Substitutions in a nanobody designed against nucleoid-associated protein H0U94_06550

The starting design was a nanobody (VHH) seated against a methionine-rich, largely helical surface of the bacterial nucleoid-associated protein H0U94_06550. All structures and outcomes described here were predicted computationally, and none was tested by experiment.

Target sequence: MNIQQMMKQAQQMQERMQKQMADMRVEATSGGGMITVVIDGSKQVHSLTIDPEAVSKDDVEMLQDLILAALNDAHRKVDEAMSKQMQGMMGGMKIPGLS

Starting nanobody: QWQLVESGGGLVQAGGSLRLSCTASGFTVSDVIMGWYRQTAGNEREWVAFIFTDGDTNYADSVKGRFTISRDNAKNTVYLQMNSLKPEDTAVYYCAAFSFRDGRSSWGQGTPVTVSS

Predicted starting complex, target first:
Amino acid sequence: MNIQQMMKQAQQMQERMQKQMADMRVEATSGGGMITVVIDGSKQVHSLTIDPEAVSKDDVEMLQDLILAALNDAHRKVDEAMSKQMQGMMGGMKIPGLS
Amino acid sequence: QWQLVESGGGLVQAGGSLRLSCTASGFTVSDVIMGWYRQTAGNEREWVAFIFTDGDTNYADSVKGRFTISRDNAKNTVYLQMNSLKPEDTAVYYCAAFSFRDGRSSWGQGTPVTVSS
């Protein structure tokens, strides 16, 4: 199998896997657990939980930063899960450009 | 725990047909991505076919039109119908399961298929 065929197969598989990832749930936290988010494999946000101790009228920017951190961590976890499953499913096939 | 048991392998003449079965325990086959792989001596294992949770299928180019993956949810079993077999299809065939929800995978022990000229 040549590199062009490998890239085409990997891309087609990735597209199909993204359709199947809607049932995946990824949880990420920030601020030592003061913020918790849950997203799915399509990166749609399903819940956001804020510990009341994270809420201060005097520092809204810190709350925003904690929420952004949790969301960005959740996005990274989804990308890592997709990459791990793709490598497992492709049977050791290297996908050019993933390194 | 998650287990997969393949059956149906054997010796078949070129042009013939064979159906492989893969029975799962510990999980439901419709909740995960199920696949068939094959491996020849000295080579990496290659994917052959997938069936996704929604029932969509995907096939390697080398088997399109000849192989069909299907599942029977009542028997918790996945099949690979292999038609118009060629000597190049000779390999050990493996069933596999992949779950994005659980971050898990499972593999069967393999069932050898030999296609003679």

Residues are numbered sequentially along each chain, not by an antibody scheme. Binder residues Trp47, Phe50, Phe52 and Asn58 gathered around target Met13, while the binder's Ile33, Tyr37, Phe50 and Phe98 met target Met89. In CDR3, Phe100 lay against target Met17, Met21, Met24, Met82 and Gln85. Hydrogen bonds reached target Gln20, Gln85 and the backbone of Met89. Each mutant was made from, and compared with, the best nanobody so far, termed the reference.

(1) Ile33Leu altered a CDR1 residue that rested on target Met89. The modelled interaction got weaker, and the mutant could not be placed reliably on the target. The two side chains are equal in size and similarly nonpolar, so the branching of isoleucine close to the backbone may have mattered.

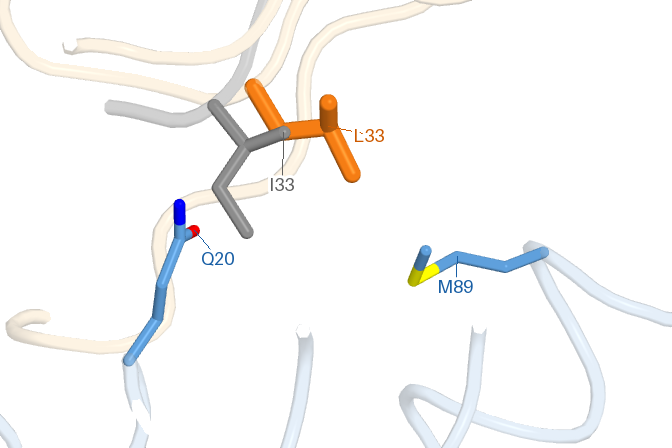
Ile33Leu, with the old side chain in gray, the new one in orange, and target Gln20 and Met89 in blue. Only one of the repeated predictions is pictured each time, with dashes for its possible hydrogen bonds; a bond that most other predictions lack is treated as absent in the text.

(2) Gly103Val added a side chain at a CDR3 position that only grazed target Gln85. Predicted affinity increased, and this mutant became the reference. Val103 lay against target Ala81, and binder Thr53 gained a packing contact with target Gln20. The valine probably covered a small nonpolar patch beyond the reach of glycine.

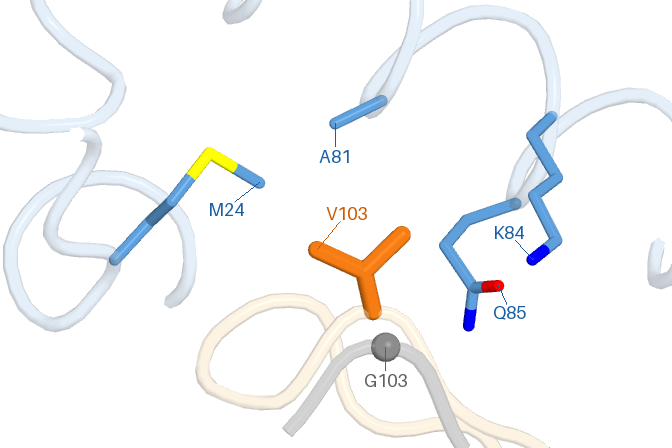
Gly103Val beside target Met24, Ala81, Lys84 and Gln85.

(3) Phe50Ile replaced a CDR2 ring in contact with target Met13 and Met89. Computed binding was essentially unchanged, and the reference was kept. Ile50 touched the same methionines, suggesting that nonpolar bulk was enough here without an aromatic ring.

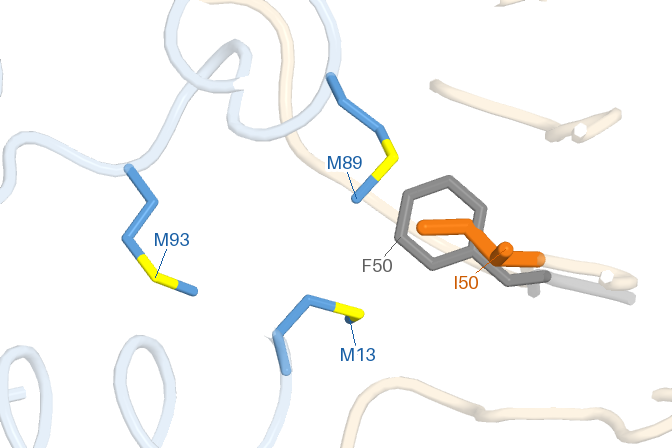
Phe50Ile with target Met13, Met89 and Met93.

(4) Phe98Leu exchanged the CDR3 ring lying on target Gly88 and Met89 for an aliphatic side chain. The mutant came out far behind in the prediction, with no dependable binding mode. Glycine leaves the helix backbone exposed, and a flat ring may have covered that surface better than a branched leucine could.

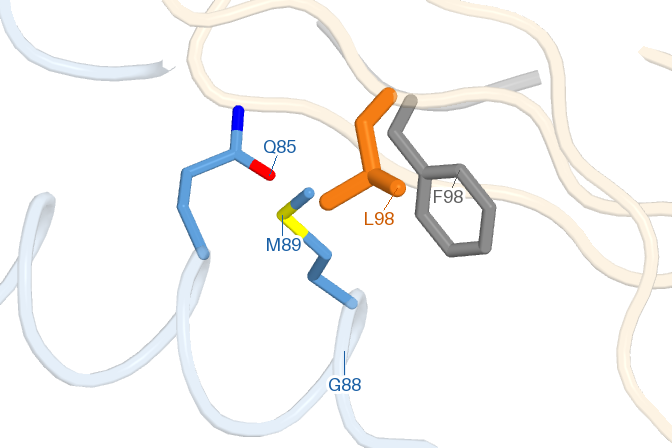
Phe98Leu near target Gln85, Gly88 and Met89.

(5) Ser99Tyr + Phe100Leu changed neighbouring CDR3 residues. Ser99 had hydrogen-bonded through its backbone to target Gln85, and Phe100 had nestled among target Met17, Met21, Met24, Met82, Gln85 and Met89. Computed binding went down, and the arrangement of the complex was uncertain. Crowding by tyrosine or poorer filling by leucine could have contributed, but their effects were not separated.

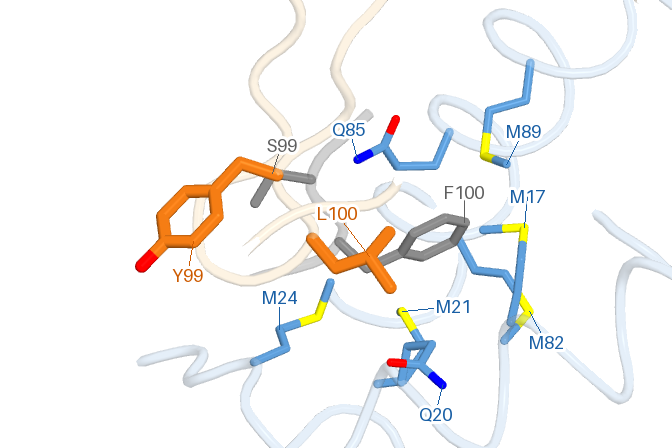
Ser99Tyr + Phe100Leu among target Met17, Met21, Met24, Met82, Gln85 and Met89.

(6) Arg101Trp replaced a CDR3 arginine that leaned on target Asp23. Predicted affinity decreased sharply, and no new contacts could be assigned with confidence. A flexible, positive side chain plausibly suited the acidic neighbour better than a bulky ring, although no salt bridge had been seen there.

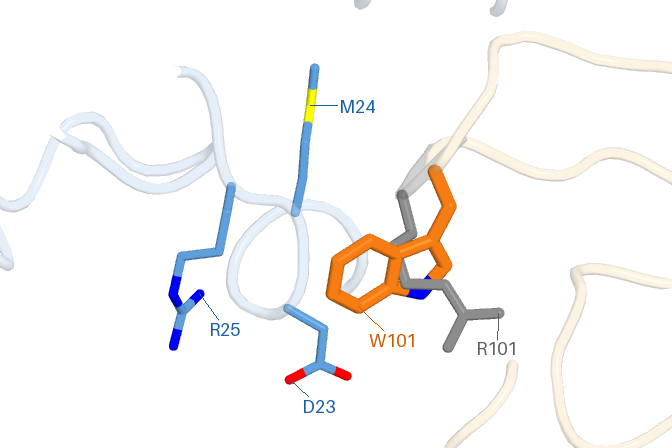
Arg101Trp beside target Asp23, Met24 and Arg25.

(7) Phe52Glu + Val103Ser put polar groups in place of a CDR2 ring touching target Met13 and Arg16 and the valine touching target Ala81. The modelled interaction got much weaker, leaving no trustworthy pose. Any attraction between glutamate and target Arg16 apparently failed to offset the lost nonpolar surface, though neither substitution was tested alone.

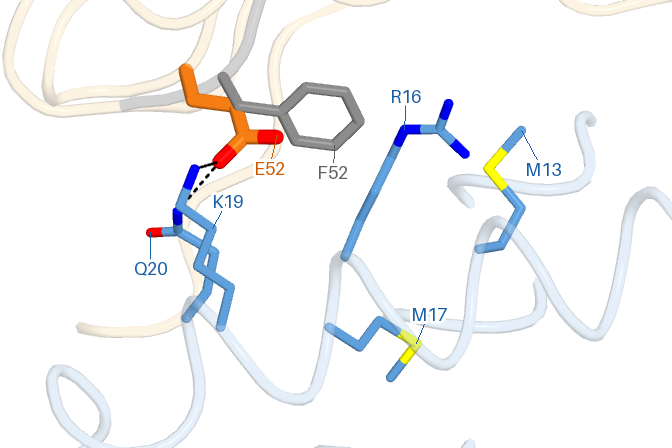
Phe52Glu with target Met13, Arg16, Met17, Lys19 and Gln20.

(8) Phe98Asp introduced a small acidic residue where the ring had covered target Gly88 and Met89. Computed binding fell steeply, and the nanobody's position was poorly defined. Aspartate would both give up the ring's packing and bring a charge to a surface with no evident partner for it.

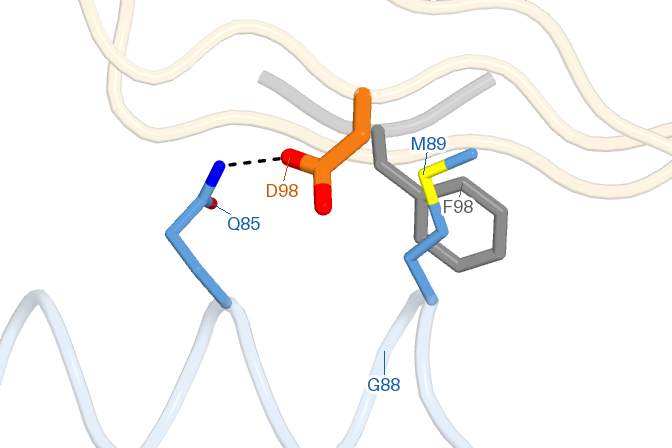
Phe98Asp with target Gln85, Gly88 and Met89.

(9) Ser99Leu enlarged the residue whose backbone bonded to target Gln85. This mutant finished far behind in the prediction and had no reliable placement. Leucine can make the same backbone bond, so the contacts did not explain the loss. CDR3 may have needed a small residue here to hold its shape.

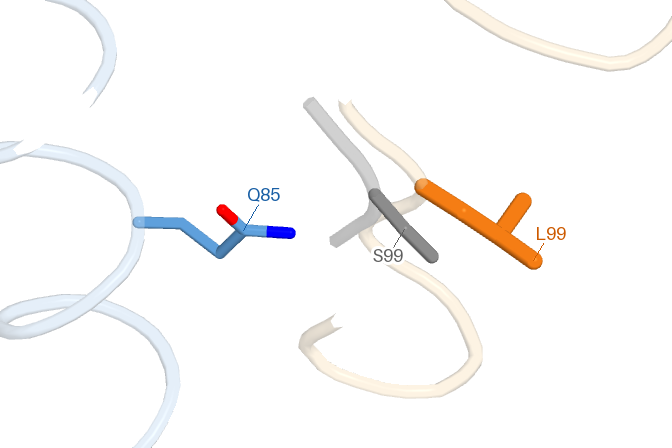
Ser99Leu next to target Gln85.

(10) Phe52Tyr + Tyr59Asp added a hydroxyl to the ring on target Met13 and Arg16 and changed a CDR2 residue with no consistent target contact. The modelled interaction got stronger, and both substitutions entered the reference. Tyr52 rested on target Arg16 and Met17, while Asp59 still made no lasting contact. Altered ring packing was a plausible cause, but an indirect effect of Asp59 could not be excluded.

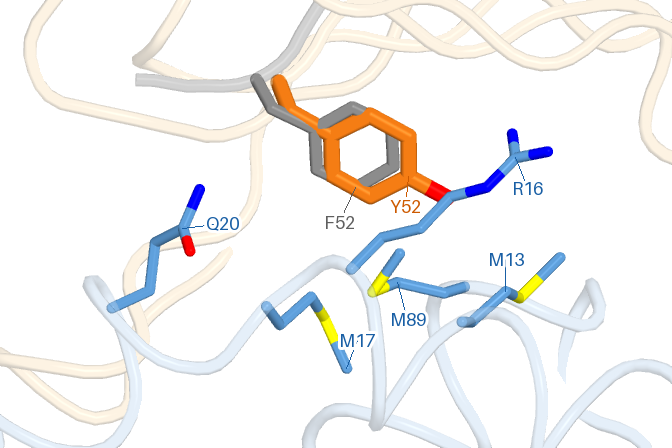
Phe52Tyr among target Met13, Arg16, Met17, Gln20 and Met89.

(11) Asn58Leu replaced a CDR2 amide that, in the reference, touched and hydrogen-bonded to target Arg16. Predicted affinity increased greatly, and the substitution was carried forward. Leu58 spanned target Gln12, Met13 and Arg16. Binder Tyr52 also gained a hydrogen bond to the target Met13 backbone, and binder Asp54 reached target Lys19. Covering the methionine and the nonpolar stems of its neighbours was probably worth more than the amide's hydrogen bond.

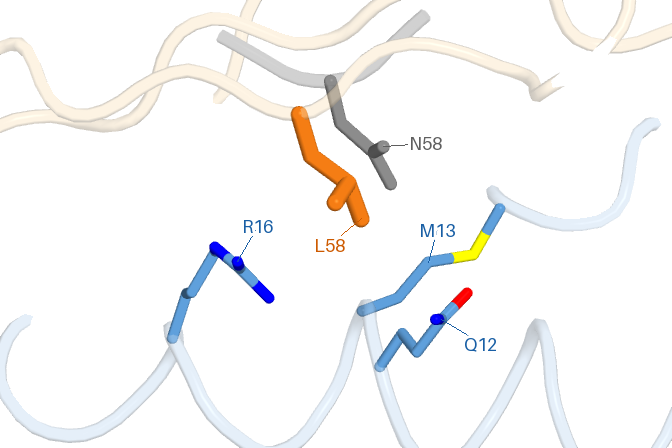
Asn58Leu beside target Gln12, Met13 and Arg16.

(12) Leu58Asp placed a carboxylate where leucine had lain across target Gln12, Met13 and Arg16. Computed binding went down markedly. Asp58 only brushed target Met13 and Arg16, and binder Tyr52 lost its bond to the target backbone. Contacts also rearranged around target Met89, Gly92 and Met93. Despite the nearby arginine, this position appeared to favor nonpolar packing over a complementary charge.

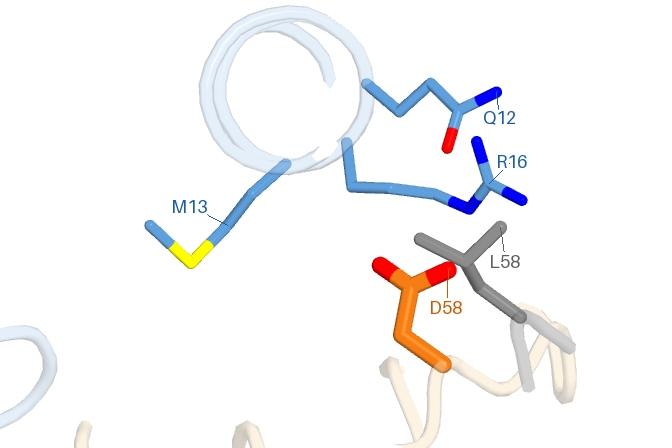
Leu58Asp with target Gln12, Met13 and Arg16.

(13) Phe100Asn substituted a small amide for the ring then surrounded by target Met17, Gln20, Met24, Met82, Gln85 and Met89. A large decrease in predicted affinity followed. Asn100 packed only against target Met24 and hydrogen-bonded to Gln85, while binder Asp56 gained a salt bridge to target Lys19. These polar gains apparently could not replace a ring filling the methionine cluster.

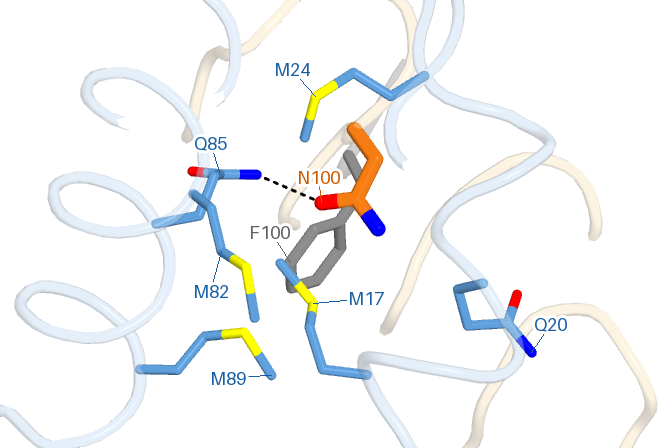
Phe100Asn among target Met17, Gln20, Met24, Met82, Gln85 and Met89.

(14) Asp54Glu lengthened an acidic CDR2 residue that touched target Lys19. The mutant came out about level in the prediction and was not retained. Glu54 kept that contact and added a hydrogen bond to target Gln20, whose benefit may have been cancelled by competition with water or the cost of ordering a longer side chain.

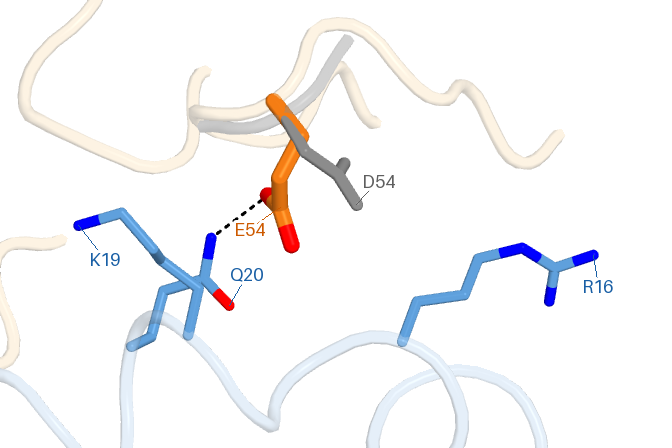
Asp54Glu near target Arg16, Lys19 and Gln20.

(15) Leu58His + Phe100Arg changed both the leucine on target Gln12, Met13 and Arg16 and the ring within the target's methionine cluster. The modelled interaction became far weaker, and no credible pose emerged. Both sites probably disfavored polar side chains, as the earlier single substitutions had suggested, but the share of each was unknown.

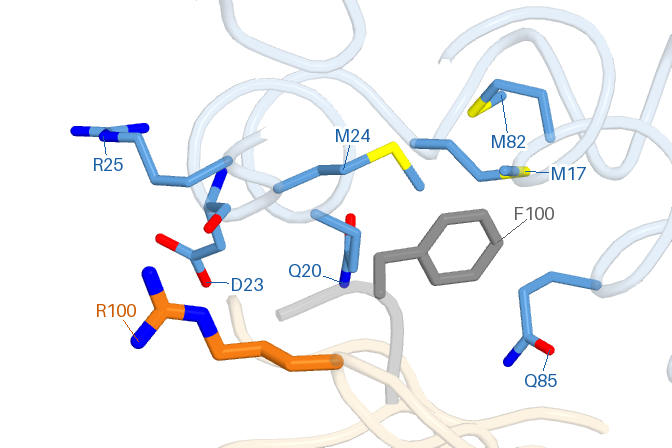
Phe100Arg, with the mutant superposed on the reference pose, near target Met17, Gln20, Asp23, Met24, Met82 and Gln85.

(16) Phe98Tyr added a hydroxyl to the ring over target Gly88 and Met89. Predicted affinity decreased. Tyr98 preserved both contacts and formed a hydrogen bond to the target Gly88 backbone, so the contacts alone did not account for the result. Stripping water from the hydroxyl may have cost more than the bond returned.

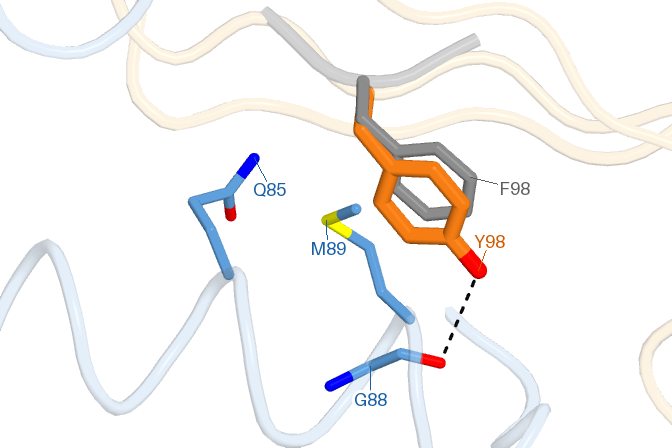
Phe98Tyr beside target Gln85, Gly88 and Met89.

(17) Phe50Tyr + Phe98Gln altered the ring on target Met13 and Met89 together with the ring on target Gly88 and Met89. Computed binding dropped far below that of the reference, and the docking geometry was unresolved. Removal of the binder's Phe98 ring was a likely cause, given the other mutants at that position, although Tyr50 might also have contributed.

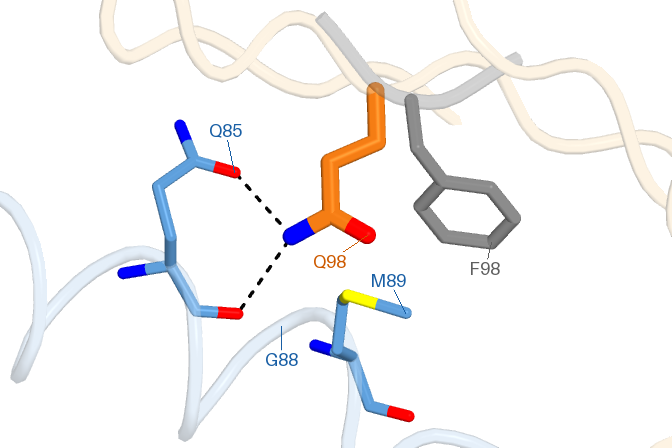
Phe98Gln near target Gln85, Gly88 and Met89.

(18) Ile33Phe enlarged the CDR1 residue then touching target Gln20 and Met89. In the prediction, the mutant came out far behind. Phe33 reached target Arg16 and Met17 as well, but the nanobody shifted. Although other contacts formed, binder Tyr37 lost its packing against target Met89, and binder Trp47 left target Gln9. The ring seemed too large to fit without displacing the framework.

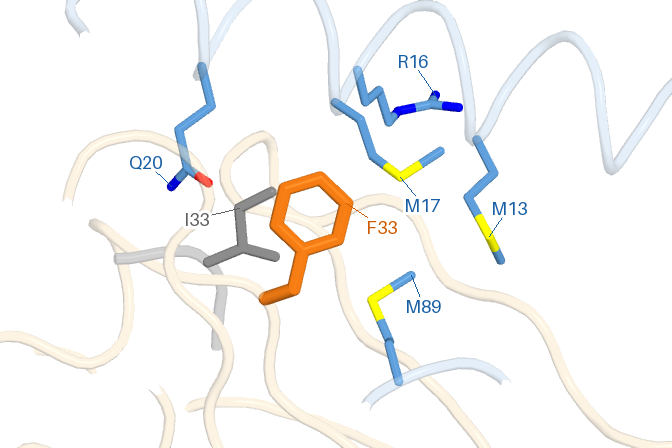
Ile33Phe among target Met13, Arg16, Met17, Gln20 and Met89.

The best design was mutant 11, which carried Phe52Tyr + Asn58Leu + Tyr59Asp + Gly103Val. Its predicted affinity was far above that of the starting nanobody, and its interface was modelled with confidence.

Final nanobody: QWQLVESGGGLVQAGGSLRLSCTASGFTVSDVIMGWYRQTAGNEREWVAFIYTDGDTLDADSVKGRFTISRDNAKNTVYLQMNSLKPEDTAVYYCAAFSFRDVRSSWGQGTPVTVSS

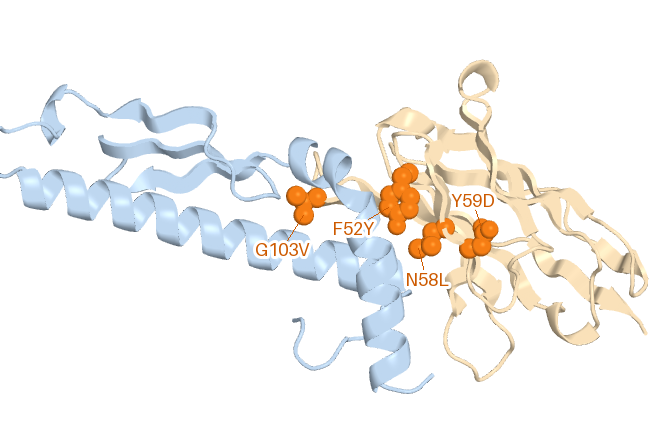
The final complex, with the target in pale blue, the binder in pale orange and side chains differing from the start as orange spheres.

Overall, the predictions favored a binder that covered the target's methionines with closely fitting nonpolar side chains. In CDR3, this meant Phe100 in the cluster around target Met17, Met24 and Met82, and Phe98 over target Gly88 and Met89, where even tyrosine fell short. The same loop did best with valine at 103 against target Ala81, a small serine at 99 and arginine at 101 beside target Asp23. In CDR2, the preferred residues were leucine at 58 across target Gln12, Met13 and Arg16, an aromatic ring at 52 (tyrosine, tested only together with Asp59), and either phenylalanine or isoleucine at 50. Binder position 54 accepted either acidic residue, whereas position 33 favored isoleucine over both leucine and phenylalanine.

The predictions argued against polar or charged side chains at binder positions 58, 98 and 100, and against extra bulk at 33 and 99. A new hydrogen bond or salt bridge was no assurance of stronger computed binding, particularly when it came at the expense of nonpolar packing.